# A nanobody against the archaeal protein Alba

The target was Alba, an archaeal DNA/RNA-binding protein.

Target sequence: MSAQPSSIYIGKKPLLNYVLAAMINFNSGVDTVILKARGNMIGKAVDVARMVIERMLNTVKIEDIKIDSEFIEQEGGGKRRVSTIEITLKHELA

Starting nanobody, numbered sequentially along the chain: QVQLVESGGGLVQAGGSLRLSCTASGYIRGIDVWAWYRQAPGKERELVAAIFRDGDTSYADSVKGRFTISRDNTKNTVSLQMDSLKPEDTAVYYCNAFNASRRRGRIGGFWGQGTQVTVSS

Backbone model:
Amino acid sequence: MSAQPSSIYIGKKPLLNYVLAAMINFNSGVDTVILKARGNMIGKAVDVARMVIERMLNTVKIEDIKIDSEFIEQEGGGKRRVSTIEITLKHELA
Amino acid sequence: QVQLVESGGGLVQAGGSLRLSCTASGYIRGIDVWAWYRQAPGKERELVAAIFRDGDTSYADSVKGRFTISRDNTKNTVSLQMDSLKPEDTAVYYCNAFNASRRRGRIGGFWGQGTQVTVSS
């Protein structure tokens, strides 16, 4: 089978860190990178995806976007639902 | 085939300055993104500064106002001017470059071997 996808979890580091991480993954021979985020990091994941595409002259495309939710445990018991996103980026050969 | 060659590292006293340079060898159509990373002993490699083909730049908070990244597209060279150096800036500095315009292959990303910067108090 071809190269395995690589996942990048979007957090509090500067936006450009995640953009460059995606580019480093593509350079290592991976043709697919998945940006994963939840809650208030979802907008940042979208920004990372767009910036990768814009800065890489559209040789990378968004292959898929998966929106879902998951439960996380709250203090004192119980669960809270948070939104999640997975943005799949694919390096396309023209 | 393409190699990045770094220069300008060394030992400097706190408050001093250094200018790092990195040149891409071989013929290439130009670099879309240049970046400098650094890694201190026992720490993760961190982004210091990046500069895009259109001139946009980004800096780590720890170096803003002290470091300046610049590029010369005709010479395929990136530089990092480091002023007001602190002992905390001591690290191996790595040059990184990407050429993303190739249509038939992988994105062309390159790393230098690193150059030591040591800032003494």

All structures and effects on binding below are a prediction model's estimates, and none was measured.

## CDR1 and CDR2 against the target helices

In round 1, V33E in the binder was expected to lower affinity for the target sharply. Val33 of CDR1 had lightly brushed the target's Leu20 and Met23, whereas the glutamate variant could not be placed reliably. Burying a charge beside these nonpolar residues was probably costly, and the starting sequence remained the working design.

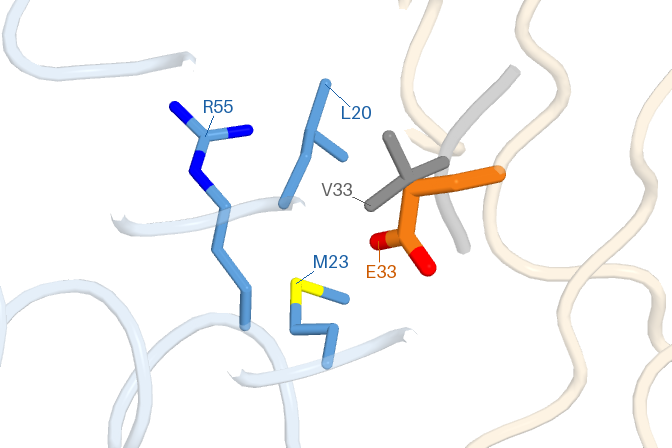
V33E near target Leu20, Met23 and Arg55, with the old side chain in gray, the new one in orange and target residues in blue. Only one of the repeated predictions is pictured each time, with dashes for its possible hydrogen bonds; the text counts only contacts that most of the models share.

In round 2, F52W was expected to strengthen the complex. Phe52 of CDR2 had rested against target Leu16 and Arg55, and tryptophan kept these contacts while also reaching Met51. The broader ring may have covered more of the helical surface, and Trp52 entered the working design.

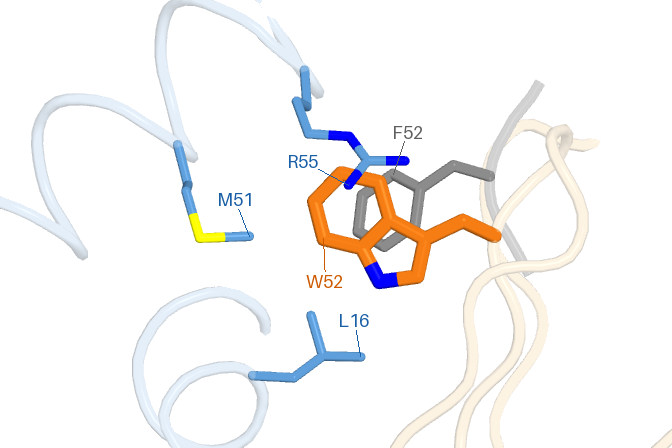
F52W beside target Leu16, Met51 and Arg55.

## CDR3 and its neighbours along the helix and loops

After F98I/R103Q/I107Y in round 3, the interface was predicted to be far less stable. Binder Phe98 had covered target Leu20, Met23, Ile24, Asn27 and Met56, and binder Ile107 had met target Met23, Asn27 and Leu57; position 103 had no lasting partner. No dependable binding mode emerged, perhaps because the packed side chains had changed shape together.

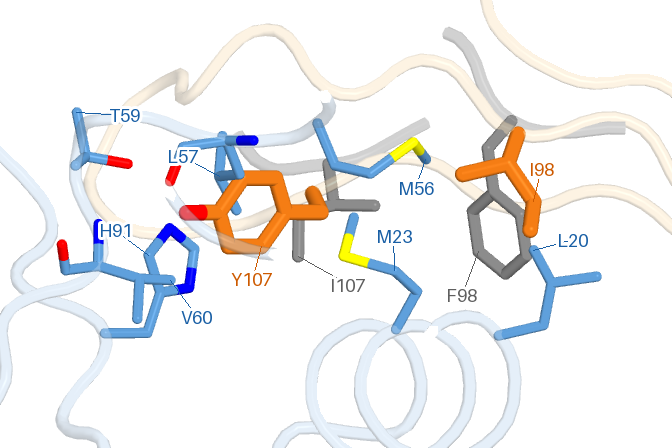
F98I and I107Y superimposed on the earlier pose, near target Leu20, Met23, Met56, Leu57 and His91.

In round 4, A100T/G105N/G109V was expected to improve binding, and all three edits were carried forward. Where alanine had only grazed target Met56 and Leu57, Thr100 packed against them and hydrogen-bonded to the Met56 backbone. Asn105, replacing a loosely engaged glycine, lay against target Thr59, His91 and Leu93 and hydrogen-bonded to Thr59 and the Glu92 backbone. Position 109 exchanged a backbone hydrogen bond to target Asn27 for packing, while binder Phe98 lost touch with that residue. Polar side chains plausibly suited the exposed backbone here, although no edit was tested alone.

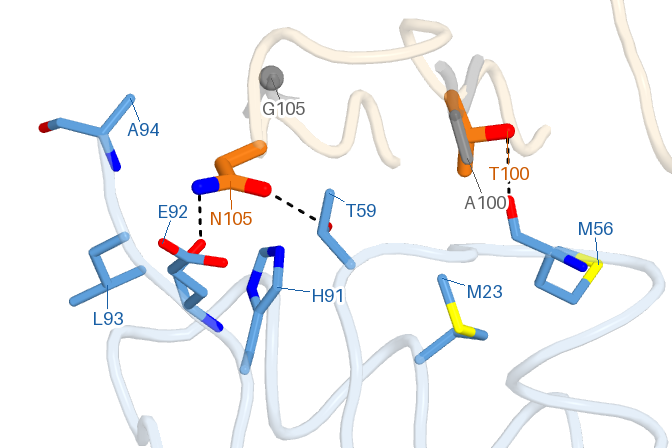
G105N and A100T with target Met56, Thr59, His91, Glu92 and Leu93.

The complex bearing V33N/S58T/I107S/V109A, in round 5, was predicted to be much looser than with the working design. Binder Val33 had by now settled on target Leu20 and Met56, while positions 58 and 109 touched target Leu16 and Asn27, respectively. Binder Ile107 had nestled among target Met23, Phe26, Asn27, Leu57 and His91. The variant found no convincing placement, possibly because polar groups replaced hydrophobic ones at 33 and 107.

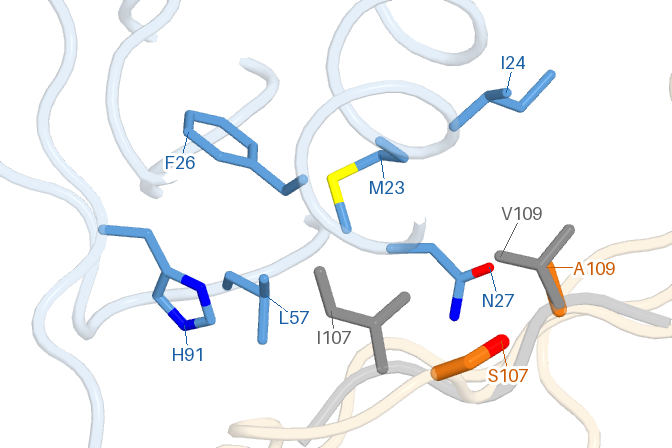
I107S and V109A superimposed on the earlier pose, near target Met23, Phe26, Asn27, Leu57 and His91.

With R106Y in place in round 6, the binder was expected to bind about as well as before. Arginine and tyrosine alike only skimmed target Leu57, suggesting that this side chain contributed little. The edit was not kept.

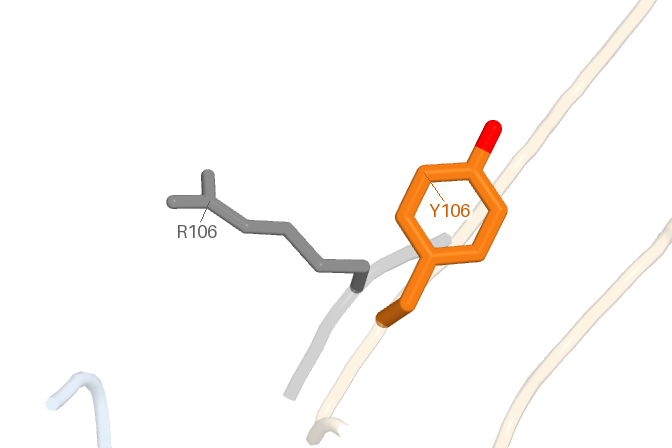
R106Y, with no target residue near enough to draw.

In round 7, V33A/F98W/G108D/V109S was expected to lower affinity greatly. The edits shortened the valines resting on target Leu20, Met56 and Asn27, enlarged the ring over Met23 and Ile24, and put a charge where glycine had grazed Asn27. Lost packing or crowding could have been responsible, but the model gave no trustworthy arrangement to examine.

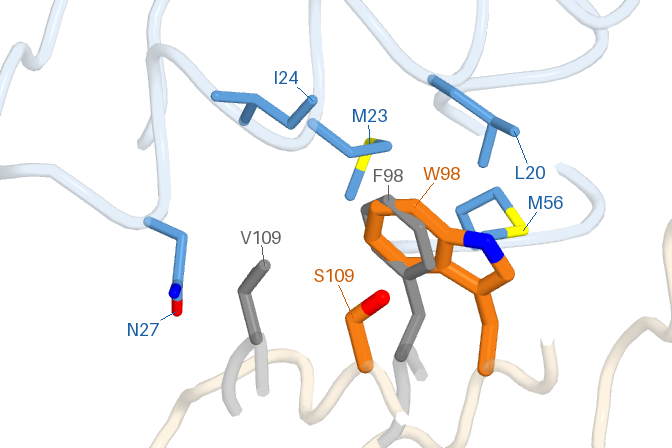
F98W and V109S with target Leu20, Met23, Ile24, Asn27 and Met56.

In round 8, W52T/T100V/I107V was expected to leave the complex essentially unchanged, and it was not adopted. Thr52 gave up the tryptophan's contacts, and Val100 touched target Met56 without the hydrogen bond. Val107 lost target Leu57 and His91 but retained Met23, Phe26 and Asn27, adding a backbone hydrogen bond to the last. The contacts did not explain why so much loss was tolerated.

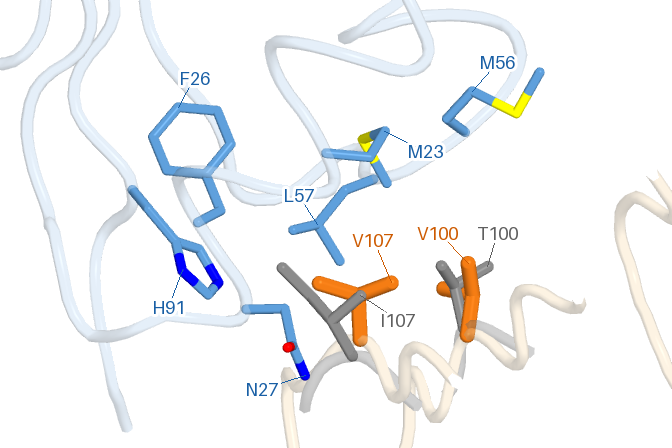
I107V and T100V with target Met23, Phe26, Asn27, Met56 and Leu57.

After V33L/S58D/I107V/V109I in round 9, the modelled interface was far less stable. Leu33 lost the valine's close fit to target Leu20 and Met56, and Asp58 scarcely reached target Leu16. Val107 lost target Phe26 and His91, although Ile109 spread onto target Met23 and Ile24. Framework contacts also changed, including a new salt bridge from binder Glu44 to target Lys13, which suggested that the nanobody had shifted.

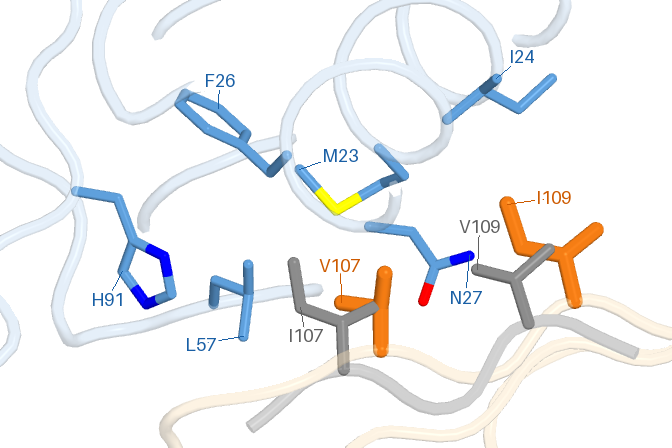
I107V and V109I with target Met23, Ile24, Phe26, Asn27 and His91.

In round 10, N105E was expected to leave binding much as it was. Glutamate lost the asparagine's bond to target Glu92 but used its own backbone to bond with target Thr59 and His91. Binder Arg103 and Arg104 gained hydrogen bonds to target Asn58 and Glu54, respectively, while the bond from position 100 to target Met56 and the contact from 107 to target Phe26 disappeared. Gains apparently offset losses, and Asn105 stayed.

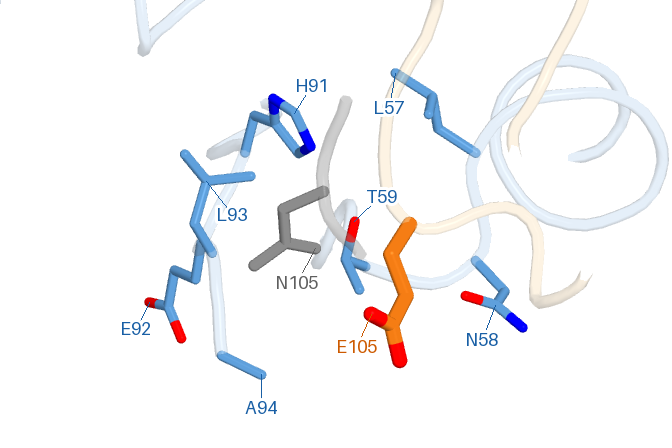
N105E with target Asn58, Thr59, His91 and Glu92.

## The surface around target Leu20, Arg55 and Met56

The complex bearing D32N/D56E/T57A/F98H, in round 11, was predicted to be tighter, and this variant became the working design. Asn32 came within light contact of target Arg55 and Met56, Glu56 preserved the aspartate's salt bridge to target Arg55, and binder position 57 remained unengaged. His98 retained target Leu20 and Met56 but gave up Met23 and Ile24. These contacts offered no clear reason for the gain, and no single edit could be credited.

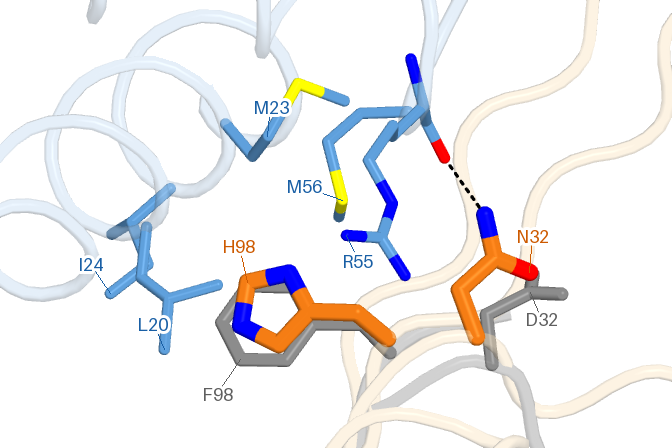
F98H and D32N with target Leu20, Met23, Ile24, Arg55 and Met56.

With V33S/S58T/Y59E/V109I in place in round 12, the binder was expected to bind far worse. The replaced residues had touched target Leu20 and Met56, Leu16, Pro14 (faintly) and Asn27, respectively, and the variant's position on the target was uncertain. A polar residue at 33 was again a plausible cause, though it was not isolated.

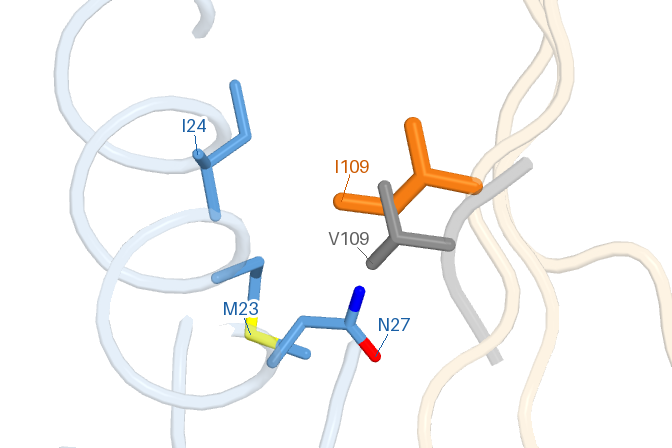
V109I with target Met23, Ile24 and Asn27.

In round 13, W52D/S58D/I107F/V109T was expected to lower affinity steeply. Asp52 formed a salt bridge with target Arg55, but binder Asp54 lost its own, and the tryptophan's packing on target Leu16, Met51 and Met56 vanished. Asp58 still met target Leu16, Phe107 traded target Phe26 and Leu57 for Thr59, and Thr109 made only glancing contact. Binder Val33 and His98 also left target Met56, so the new ion pair probably could not repay the lost hydrophobic contact.

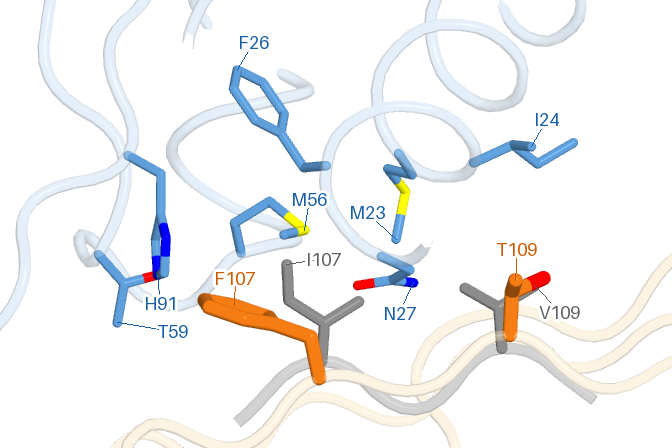
I107F and V109T with target Ile24, Phe26, Asn27, Thr59 and His91.

## The flanks of CDR1 and CDR3

In round 14, G30N/W34M/S101D was expected to leave the strength of the complex about the same. None of these binder positions held a persistent contact with Alba before or after, which probably explained the indifference. The edits were set aside.

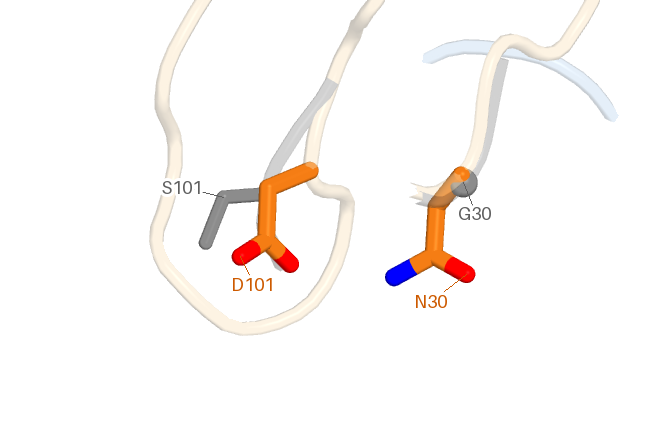
S101D and G30N, with no target residue close enough to show.

After I28T/S101D/R103A in round 15, the interface was predicted to be about as stable as before. Old and new side chains alike lacked stable partners on the target, and even the shift toward negative charge seemed to matter little. The working design was unchanged.

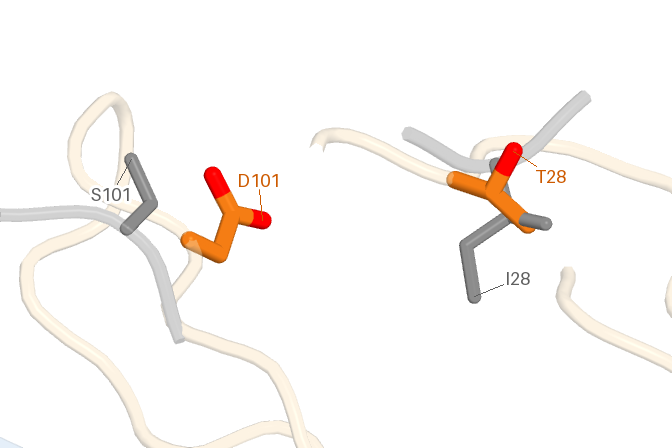
S101D and I28T, with no target residue within drawing range.

## Binder positions 33 and 52 and their surroundings

In round 16, V33M was expected to weaken binding severely. Methionine kept target Leu20 but reached Leu16 in place of Met56. Binder Ser58 lost its contact with target Leu16 as binder Leu47 gained one. Hydrophobicity alone therefore seemed insufficient at position 33, where the longer chain may have disturbed the neighbouring fit.

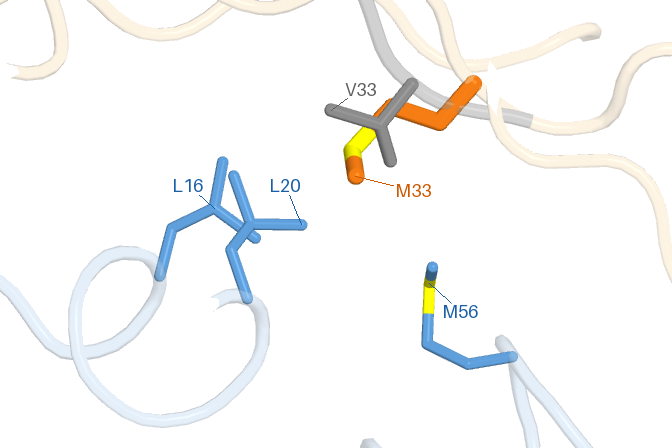
V33M with target Leu16, Leu20 and Met56.

The complex bearing W52R/H98F/N105W/I107V, in round 17, was predicted to be much looser than with the working design. Arg52 replaced aromatic packing with a positive charge beside target Arg55, whose salt bridges to binder Asp54 and Glu56 disappeared. Phe98 exchanged target Met56 for Met23 and Ile24, Trp105 lost the hydrogen bonds to target Thr59 and Glu92, and Val107 left target Phe26 and His91. Charge repulsion was a likely contributor among several.

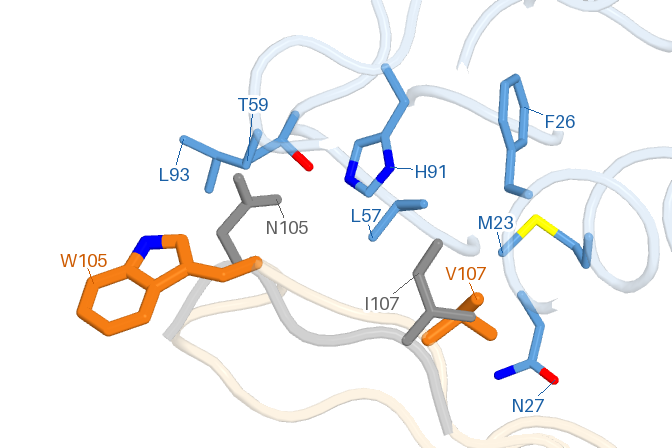
N105W and I107V with target Phe26, Asn27, Thr59, His91 and Leu93.

With N32Y/V33G/S58T in place in round 18, the binder was expected to bind much more weakly. The edits added bulk near target Arg55, removed the side chain lying on target Leu20 and Met56, and added a methyl group beside target Leu16. The model could not settle on a complex, conceivably because glycine left a gap at 33 or loosened CDR1.

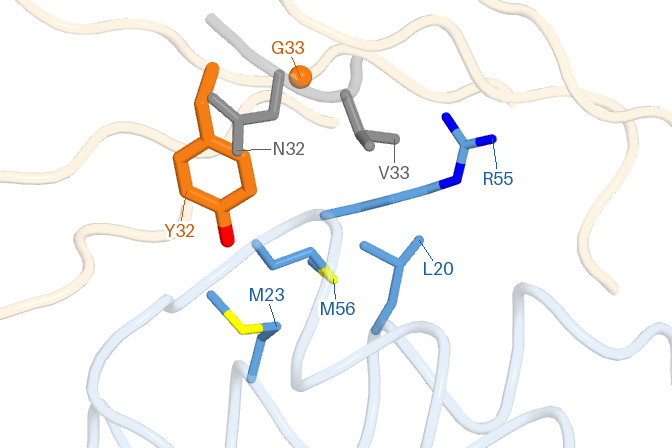
N32Y and V33G with target Leu20, Met23, Arg55 and Met56.

In round 19, N32D/W52F/H98F/N105G was expected to lower affinity, and these returns to the starting residues were not kept. Asp32 lost its light contacts, Phe52 no longer reached target Met56, and Gly105 offered only a backbone hydrogen bond to target His91. Phe98 regained target Met23 and Ile24, apparently without compensating. The result agreed with the preference for tryptophan over phenylalanine in round 2.

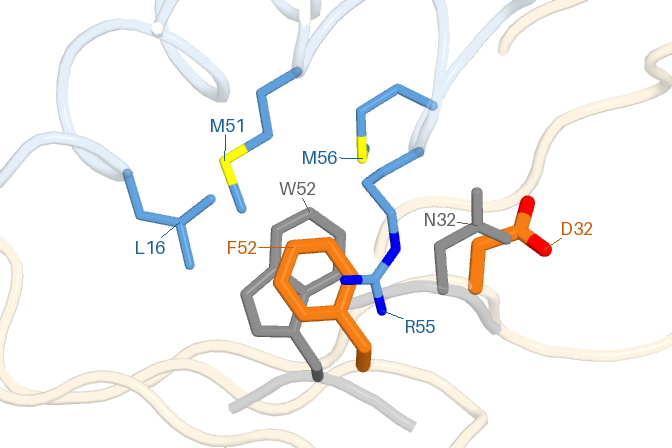
W52F and N32D with target Leu16, Met51, Arg55 and Met56.

## The interface as a whole

The best design was that of round 11, carrying D32N/F52W/D56E/T57A/F98H/A100T/G105N/G109V. It was predicted to bind far better than the starting nanobody, and its interface was modelled with confidence.

Final sequence: QVQLVESGGGLVQAGGSLRLSCTASGYIRGINVWAWYRQAPGKERELVAAIWRDGEASYADSVKGRFTISRDNTKNTVSLQMDSLKPEDTAVYYCNAHNTSRRRNRIGVFWGQGTQVTVSS

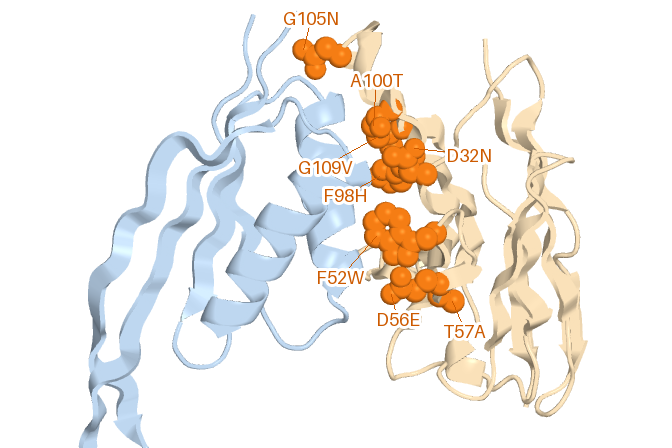
The final complex, with Alba in pale blue, the nanobody in pale orange and side chains that differ from the start as orange spheres.

The predictions favored a close fit to Alba's hydrophobic helical surface. At binder position 33, facing target Leu20 and Met56, this meant a compact, branched valine: every variant replacing it fared far worse, although only glutamate and methionine were tested alone. Histidine or phenylalanine served at 98 on the same patch. At 52, tryptophan covered target Leu16, Met51, Arg55 and Met56 and was preferred to phenylalanine, though threonine was tolerated in one combination. Binder Ile107 and Val109 supplied aliphatic packing around target Asn27, while binder Ser58 and Trp111 met target Leu16 and Ile24.

Around this core, the favored design paired acidic residues at binder positions 54 and 56 with target Arg55. It also placed hydrogen-bonding side chains at 100 and 105, against the target's Met56 backbone and its Thr59, His91 and Glu92, though neither threonine nor asparagine appeared indispensable.

The predictions argued most directly against a charged or longer side chain at 33. On the weaker evidence of combined edits, they also discouraged small or polar residues there, charge at 52, isoleucine or tryptophan at 98, aromatic residues or serine at 107, and replacement of Ser58 or Val109.